Scientist: The surface this nanobody covers on mannose-6-phosphate isomerase is a patch of strands and loops, mixing charged side chains, exposed backbone and an isoleucine.

The target sequence: MKSGSLYKVGDNDQRPWGTWHVLDIGDSHVVKRIVVNPGERLSLQYHNHRSERWTAVSGHGIAEIDGTEHGLQVGHTVDIPLKATHRVSCTGDKPLVFIEIQYGELLDENDIIRLSDDYNRV

The starting nanobody: QWQLVESGGGLVQAGGSLRLSCTASGFTFSSAYAGWYRQTAGNEREWVATITTRGSTYYADSVKGRFTISRDNAKNTVYLQMNSLKPEDTAVYYCAAFRRSSTRLSWGQGTPVTVSS

Co-folded model of the target and the binder:
Amino acid sequence: MKSGSLYKVGDNDQRPWGTWHVLDIGDSHVVKRIVVNPGERLSLQYHNHRSERWTAVSGHGIAEIDGTEHGLQVGHTVDIPLKATHRVSCTGDKPLVFIEIQYGELLDENDIIRLSDDYNRV
Amino acid sequence: QWQLVESGGGLVQAGGSLRLSCTASGFTFSSAYAGWYRQTAGNEREWVATITTRGSTYYADSVKGRFTISRDNAKNTVYLQMNSLKPEDTAVYYCAAFRRSSTRLSWGQGTPVTVSS
Repeated sequence: MKSGSLYKVGDNDQRPWGTWHVLDIGDSHVVKRIVVNPGERLSLQYHNHRSERWTAVSGHGIAEIDGTEHGLQVGHTVDIPLKATHRVSCTGDKPLVFIEIQYGELLDENDIIRLSDDYNRV
Repeated sequence: QWQLVESGGGLVQAGGSLRLSCTASGFTFSSAYAGWYRQTAGNEREWVATITTRGSTYYADSVKGRFTISRDNAKNTVYLQMNSLKPEDTAVYYCAAFRRSSTRLSWGQGTPVTVSS
């Protein structure tokens, strides 16, 4: 693994909202599977050193990216530019599962800035 | 201190229409995604429809073309207009919302809908 990534394949975590798993790592990318449980969502957040692409493979959700709302249904893909604020909500009755591809020179789970959901204080 | 209160459920004949309402209090409704879910006895809750803060709508395949979700932020209310009702639509209908600072859906108590043949 080259010095731009602090992940390793098989890394995973259980969070109140769901789980994530690292599936693949290269010189400038990380691939994760993200599972968001029904009725859960992630905090509004952004990253200083990476951009992301999400492709939904199961379930239903909504991606909020820089304040614009995008449906996430099976096969739908969204791009999250560097420093774009984003959040994903599982709005269906089954887990939302998507594949996240991360791009960047520093790929670290700790590269996350979480924001309040208050509409005028983030 | 927040509440979601559903109303408008009842008994209706197949092919009929019904309008459900859900009034929110104790949080900023205009910044919340809102939705409707339904549940039959012995089954998990089934997603029906979602409306975003900007008014974009999404529907389960089983209700597309028959049900319409809408919102009136001035009244803190989300609606579900249910047309061309089928006996299979019989369920307890729940209003739900992602409140501004919550990462989990907040739920109402439910309103029963019975569609007779």

Numbering runs sequentially along each chain, not by an antibody scheme. How does the binder sit?

Colleague: Its CDR1 and CDR2 lie over target I62 and E69, its framework meets target T91, and CDR3 follows the target loop from G39 to R41. Every structure and binding effect here is a computed best guess, not a measurement.

Scientist: Estimate whether the binder swaps Y58->N + R104->Y improve, impair or maintain binding.

Colleague: They likely impair it severely. Binder Y58 rests against target I62 and hydrogen-bonds to the target's G71 backbone, while R104 forms a salt bridge with target E40. The candidate cannot be placed reliably. Asparagine is shorter and tyrosine uncharged, so either swap could be responsible.

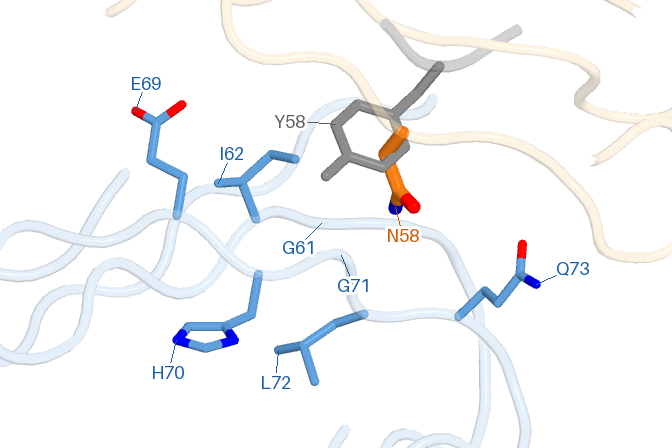
Y58->N near target I62, H70 and G71, with the old side chain gray, the new one orange and target residues blue. Dashes in these pictures mark polar contacts in a single prediction; a bond that most other predictions lack is treated as absent in the text.

Scientist: Does Y33->M reduce the binder's affinity?

Colleague: No, predicted affinity rises, making this the incumbent, our best so far. In CDR1, tyrosine touches target I62, E69 and S89; methionine keeps only I62. Binder T53 meanwhile gains packing and a backbone hydrogen bond with target E69, so the slimmer, flexible side chain may let CDR2 settle closer.

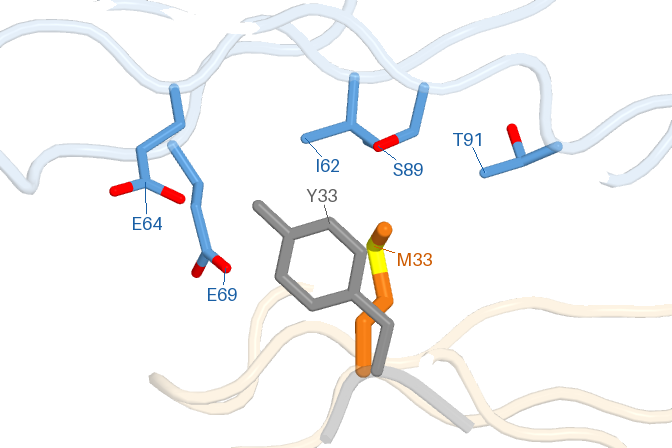
Y33->M beside target I62, E69 and S89.

Scientist: Is R54->H + R100->M likely to gain or lose affinity?

Colleague: Likely to gain, and both swaps carry forward. In CDR2, position 54 trades a hydrogen bond to the target's G67 backbone for two with target E69, whose carboxylate is a good acceptor. In CDR3, position 100 loses its backbone bond to target R41 and only grazes it. The E69 bonds may explain the gain, but neither swap is isolated.

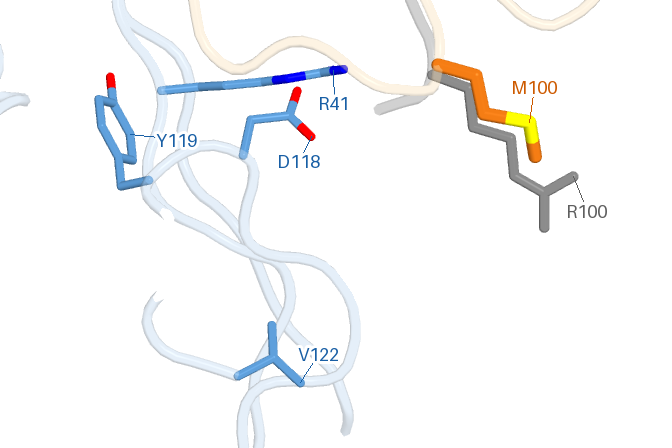
R100->M near target R41 and D118.

Scientist: Claim: T50->P + S101->D binds better than the incumbent. Agree or disagree?

Colleague: Disagree; it is predicted to bind far worse, with no dependable pose. In the incumbent, CDR2's T50 sits against target T91, and CDR3's S101 has no lasting contact. Proline could distort the binder's strand, or aspartate could be repelled by target D118.

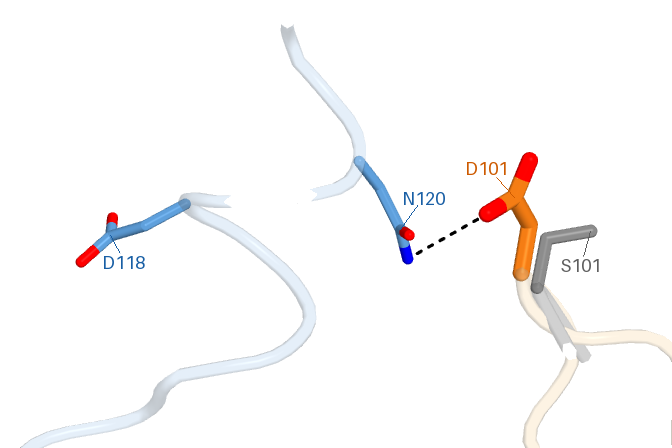
S101->D near target D118 and N120.

Scientist: What is your estimate for T52->F + S101->F?

Colleague: Binding likely suffers greatly. Binder T52 touches target I62 and hydrogen-bonds to target E69, a bond phenylalanine's ring cannot make. Binder S101 has no stable contact to lose, but the candidate's placement is uncertain, and either ring could interfere.

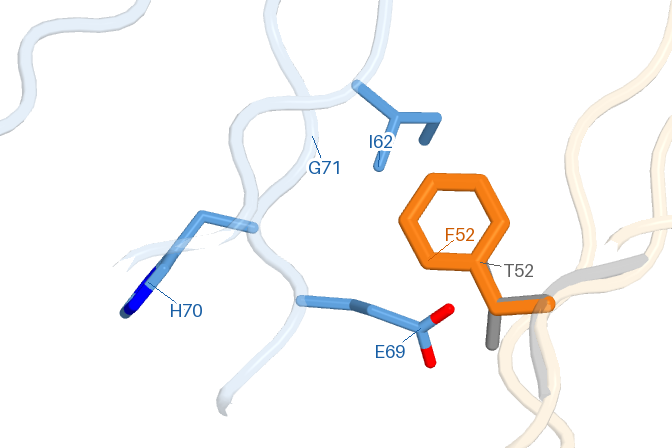
T52->F overlaid on the earlier pose, beside target I62 and E69.

Scientist: Does F98->Q + R99->W reduce affinity?

Colleague: Yes, modelled affinity falls sharply, and no clear pose emerges. In CDR3, F98 spreads across target G39, E40, R41 and S89, while R99's backbone bonds to target R41. Glutamine probably cannot replace that broad, flat face, though tryptophan might also disturb the loop.

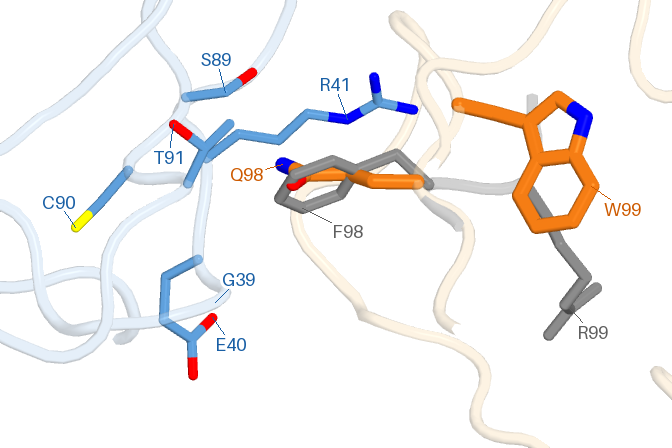
F98->Q + R99->W overlaid on the earlier pose, by target G39, E40, R41 and S89.

Scientist: Assess whether T50->S + R104->Y gains or loses affinity.

Colleague: It likely loses a great deal. The new contacts are uncertain, but serine lacks a methyl group that may help T50 fit against target T91, and tyrosine cannot keep the salt bridge to target E40.

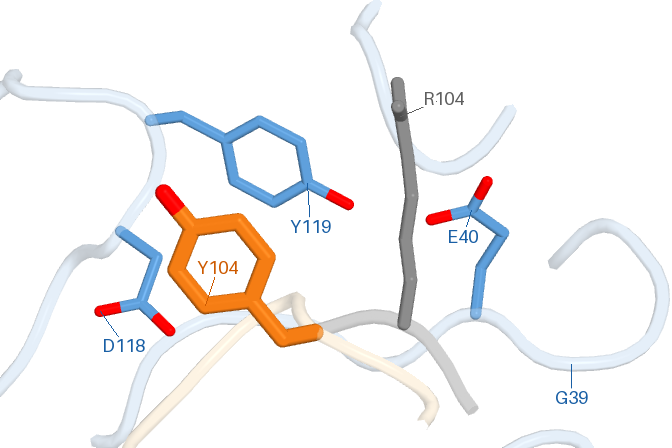
R104->Y overlaid on the earlier pose, near target E40 and Y119.

Scientist: Suppose I claim Y58->E beats the incumbent. Do you agree?

Colleague: No, expected binding is far worse, with no trustworthy placement. This CDR2 swap stands alone, so position 58 matters. A charged carboxylate is presumably a poor substitute for a ring lying over target I62 and G71 and hydrogen-bonding to the backbone there.

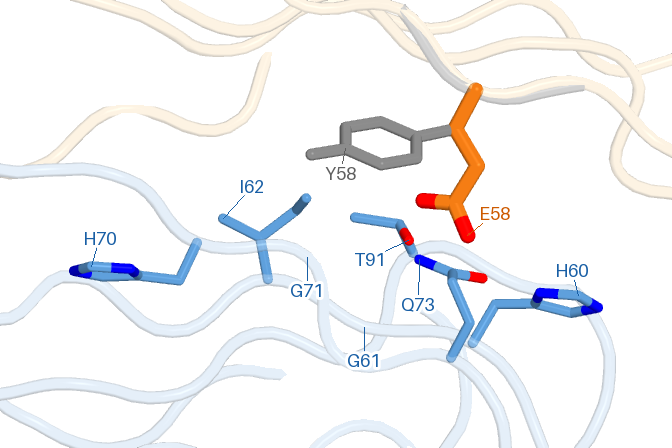
Y58->E overlaid on the earlier pose, near target I62 and G71.

Scientist: Would S102->A improve, impair or maintain binding?

Colleague: It likely maintains it, so the incumbent stays. This CDR3 position keeps its backbone hydrogen bond to target R41 and adds one to target D118, while binder M100 gains one to R41. The serine hydroxyl seems dispensable; why the extra bonds bring no benefit is unclear.

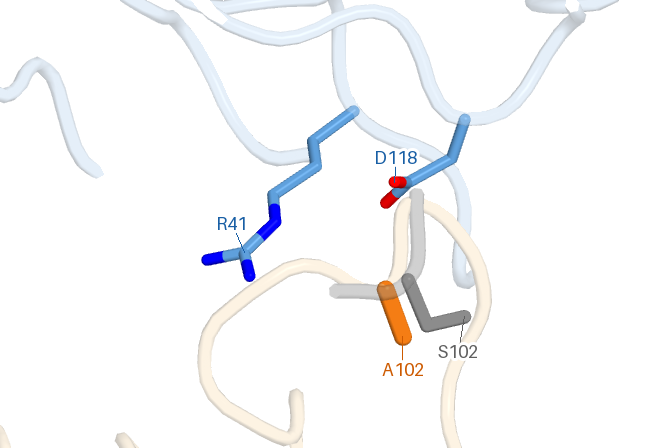
S102->A beside target R41 and D118.

Scientist: Does T50->S + S102->R weaken binding?

Colleague: Yes, greatly in the prediction, which leaves the pose unresolved. Serine may loosen the fit against target T91. Arginine adds bulk and positive charge where S102's backbone bonds to target R41, itself positive. Either could account for the loss.

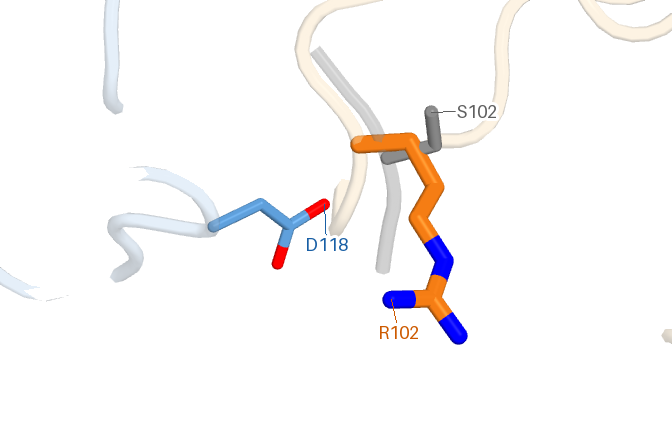
S102->R overlaid on the earlier pose, near target D118.

Scientist: Should T103->I gain or lose affinity?

Colleague: A large loss is expected. In CDR3, T103 leans on target R41 and pairs with it backbone to backbone. Isoleucine could in principle do both, and there is no reliable pose to explain the drop. Its extra bulk or missing hydroxyl may unsettle the loop.

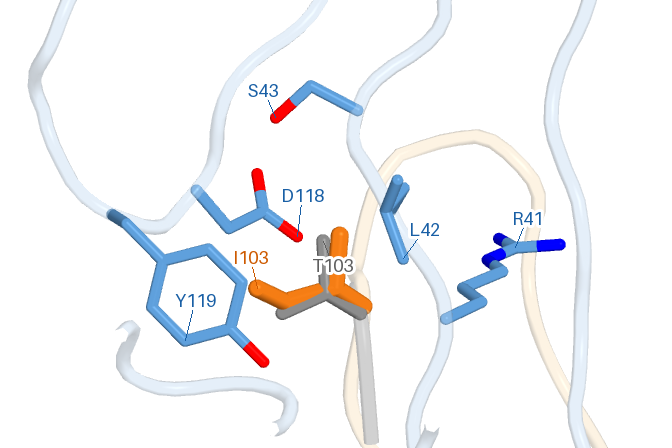
T103->I overlaid on the earlier pose, by target R41, S43 and D118.

Scientist: Claim: R104->L is a better binder than the incumbent. Agree?

Colleague: Disagree; it is computed to be far worse and finds no convincing position. Leucine cannot pair with the charge of target E40, which suggests that a hydrophobic side chain is no replacement for this CDR3 salt bridge.

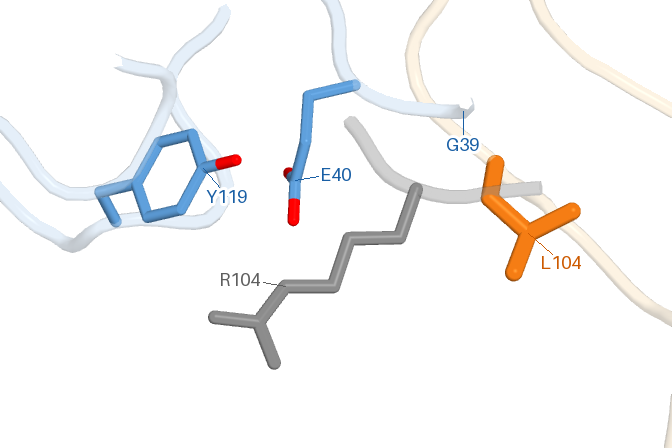
R104->L overlaid on the earlier pose, beside target G39 and E40.

Scientist: Estimate the effect of M33->S + T53->H.

Colleague: It likely impairs binding badly, leaving the pose in doubt. In the incumbent, M33 touches target I62 and T91, and T53 holds target E69 through both side chain and backbone. Serine may be too small to fill its space, or histidine too large.

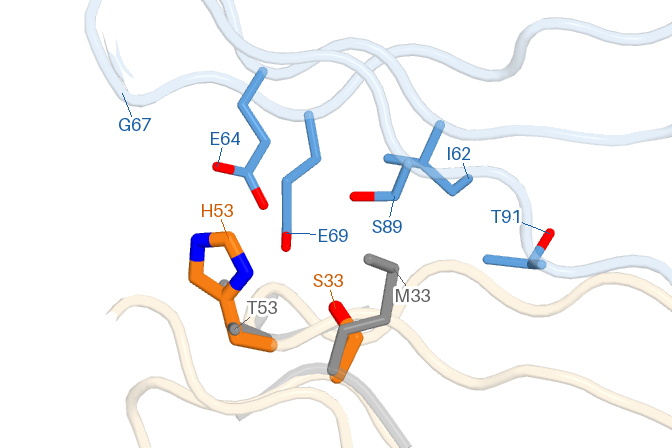
M33->S + T53->H overlaid on the earlier pose, near target I62, E69 and T91.

Scientist: Does T52->F alone reduce affinity?

Colleague: Yes, predicted affinity drops steeply even with binder S101 untouched. The ring's contacts cannot be assigned, but it removes the hydroxyl that bonds to target E69 and probably crowds target I62.

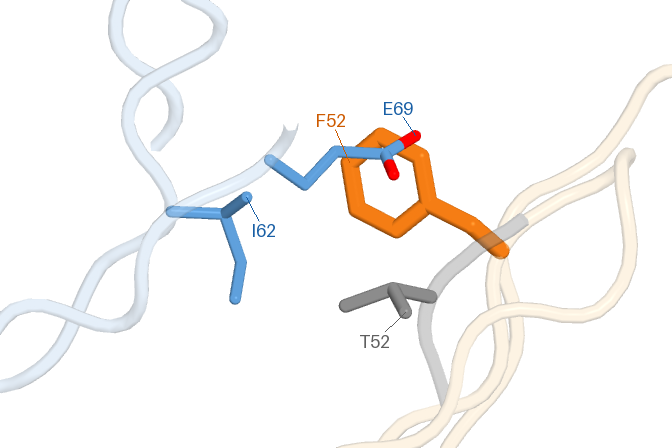
T52->F beside target I62 and E69.

Scientist: Assess R104->K + L105->F: gain or loss?

Colleague: Likely a heavy loss, without a settled pose. Lysine keeps the charge but may not meet target E40 as arginine does. Binder L105 nestles against target G39, their backbones hydrogen-bonded, and a ring might pry them apart. The two effects cannot be separated.

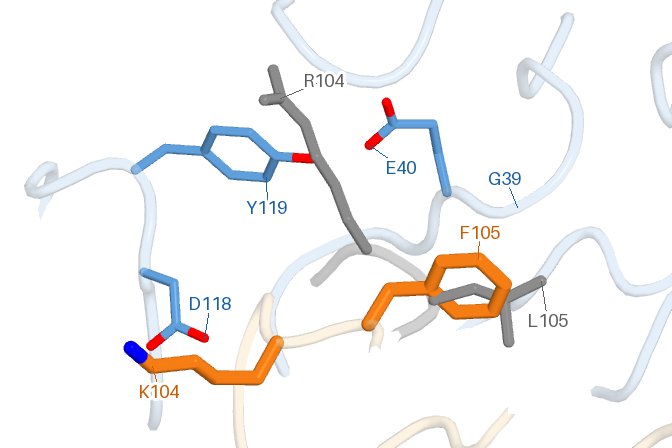
R104->K + L105->F overlaid on the earlier pose, by target G39 and E40.

Scientist: Claim: M100->R + S101->E binds better than the incumbent. Agree or disagree?

Colleague: Agree, predicted binding improves, and it becomes the incumbent. Where methionine only brushes target R41, the restored arginine makes a backbone hydrogen bond to target R87. Position 101, previously without a steady partner, makes one to target D117, though binder T52 loses touch with target I62. Both new bonds use the binder's backbone, so the pair may act by reshaping CDR3.

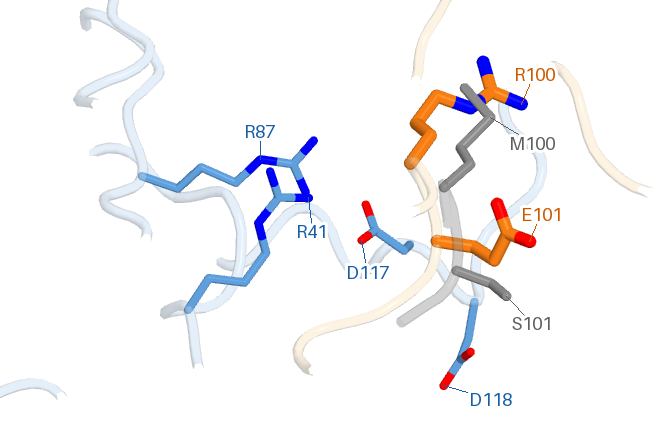
M100->R + S101->E near target R41, R87, D117 and D118.

Scientist: Which design comes out best overall?

Colleague: That one, carrying Y33->M + R54->H + S101->E. It has a confidently modelled interface and is predicted to bind far better than the start.

Its sequence: QWQLVESGGGLVQAGGSLRLSCTASGFTFSSAMAGWYRQTAGNEREWVATITTHGSTYYADSVKGRFTISRDNAKNTVYLQMNSLKPEDTAVYYCAAFRRESTRLSWGQGTPVTVSS

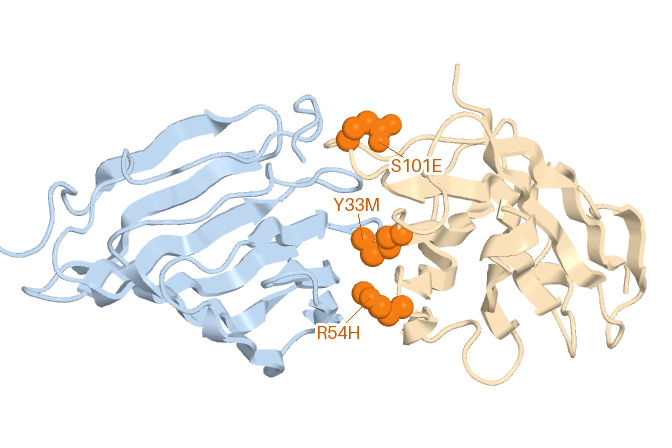
The final complex, target pale blue and binder pale orange, with the changed binder side chains M33, H54 and E101 as orange spheres.

Scientist: So what does this target want from a binder?

Colleague: The predictions favor hydrogen-bond donors around target E69, supplied by binder T52, T53 and H54. Over target I62 they favor flexible M33 and aromatic Y58. Binder T50 and the framework's Y37 and W47 meet target T91, although those two aromatics are never varied.

Along the target's G39 to R41 loop, they favor a CDR3 with aromatic F98, compact T103, positive R104 facing target E40, and backbone pairing through T103 and L105. Binder positions 100 to 102 allow some change, with R100 and E101 preferred together.

They argue against bulk at binder positions 52 and 103, an acid at 58, and losing the arginine at 104. Changing T50, T53, F98, R99 or L105 also looks risky, though that evidence comes only from paired swaps.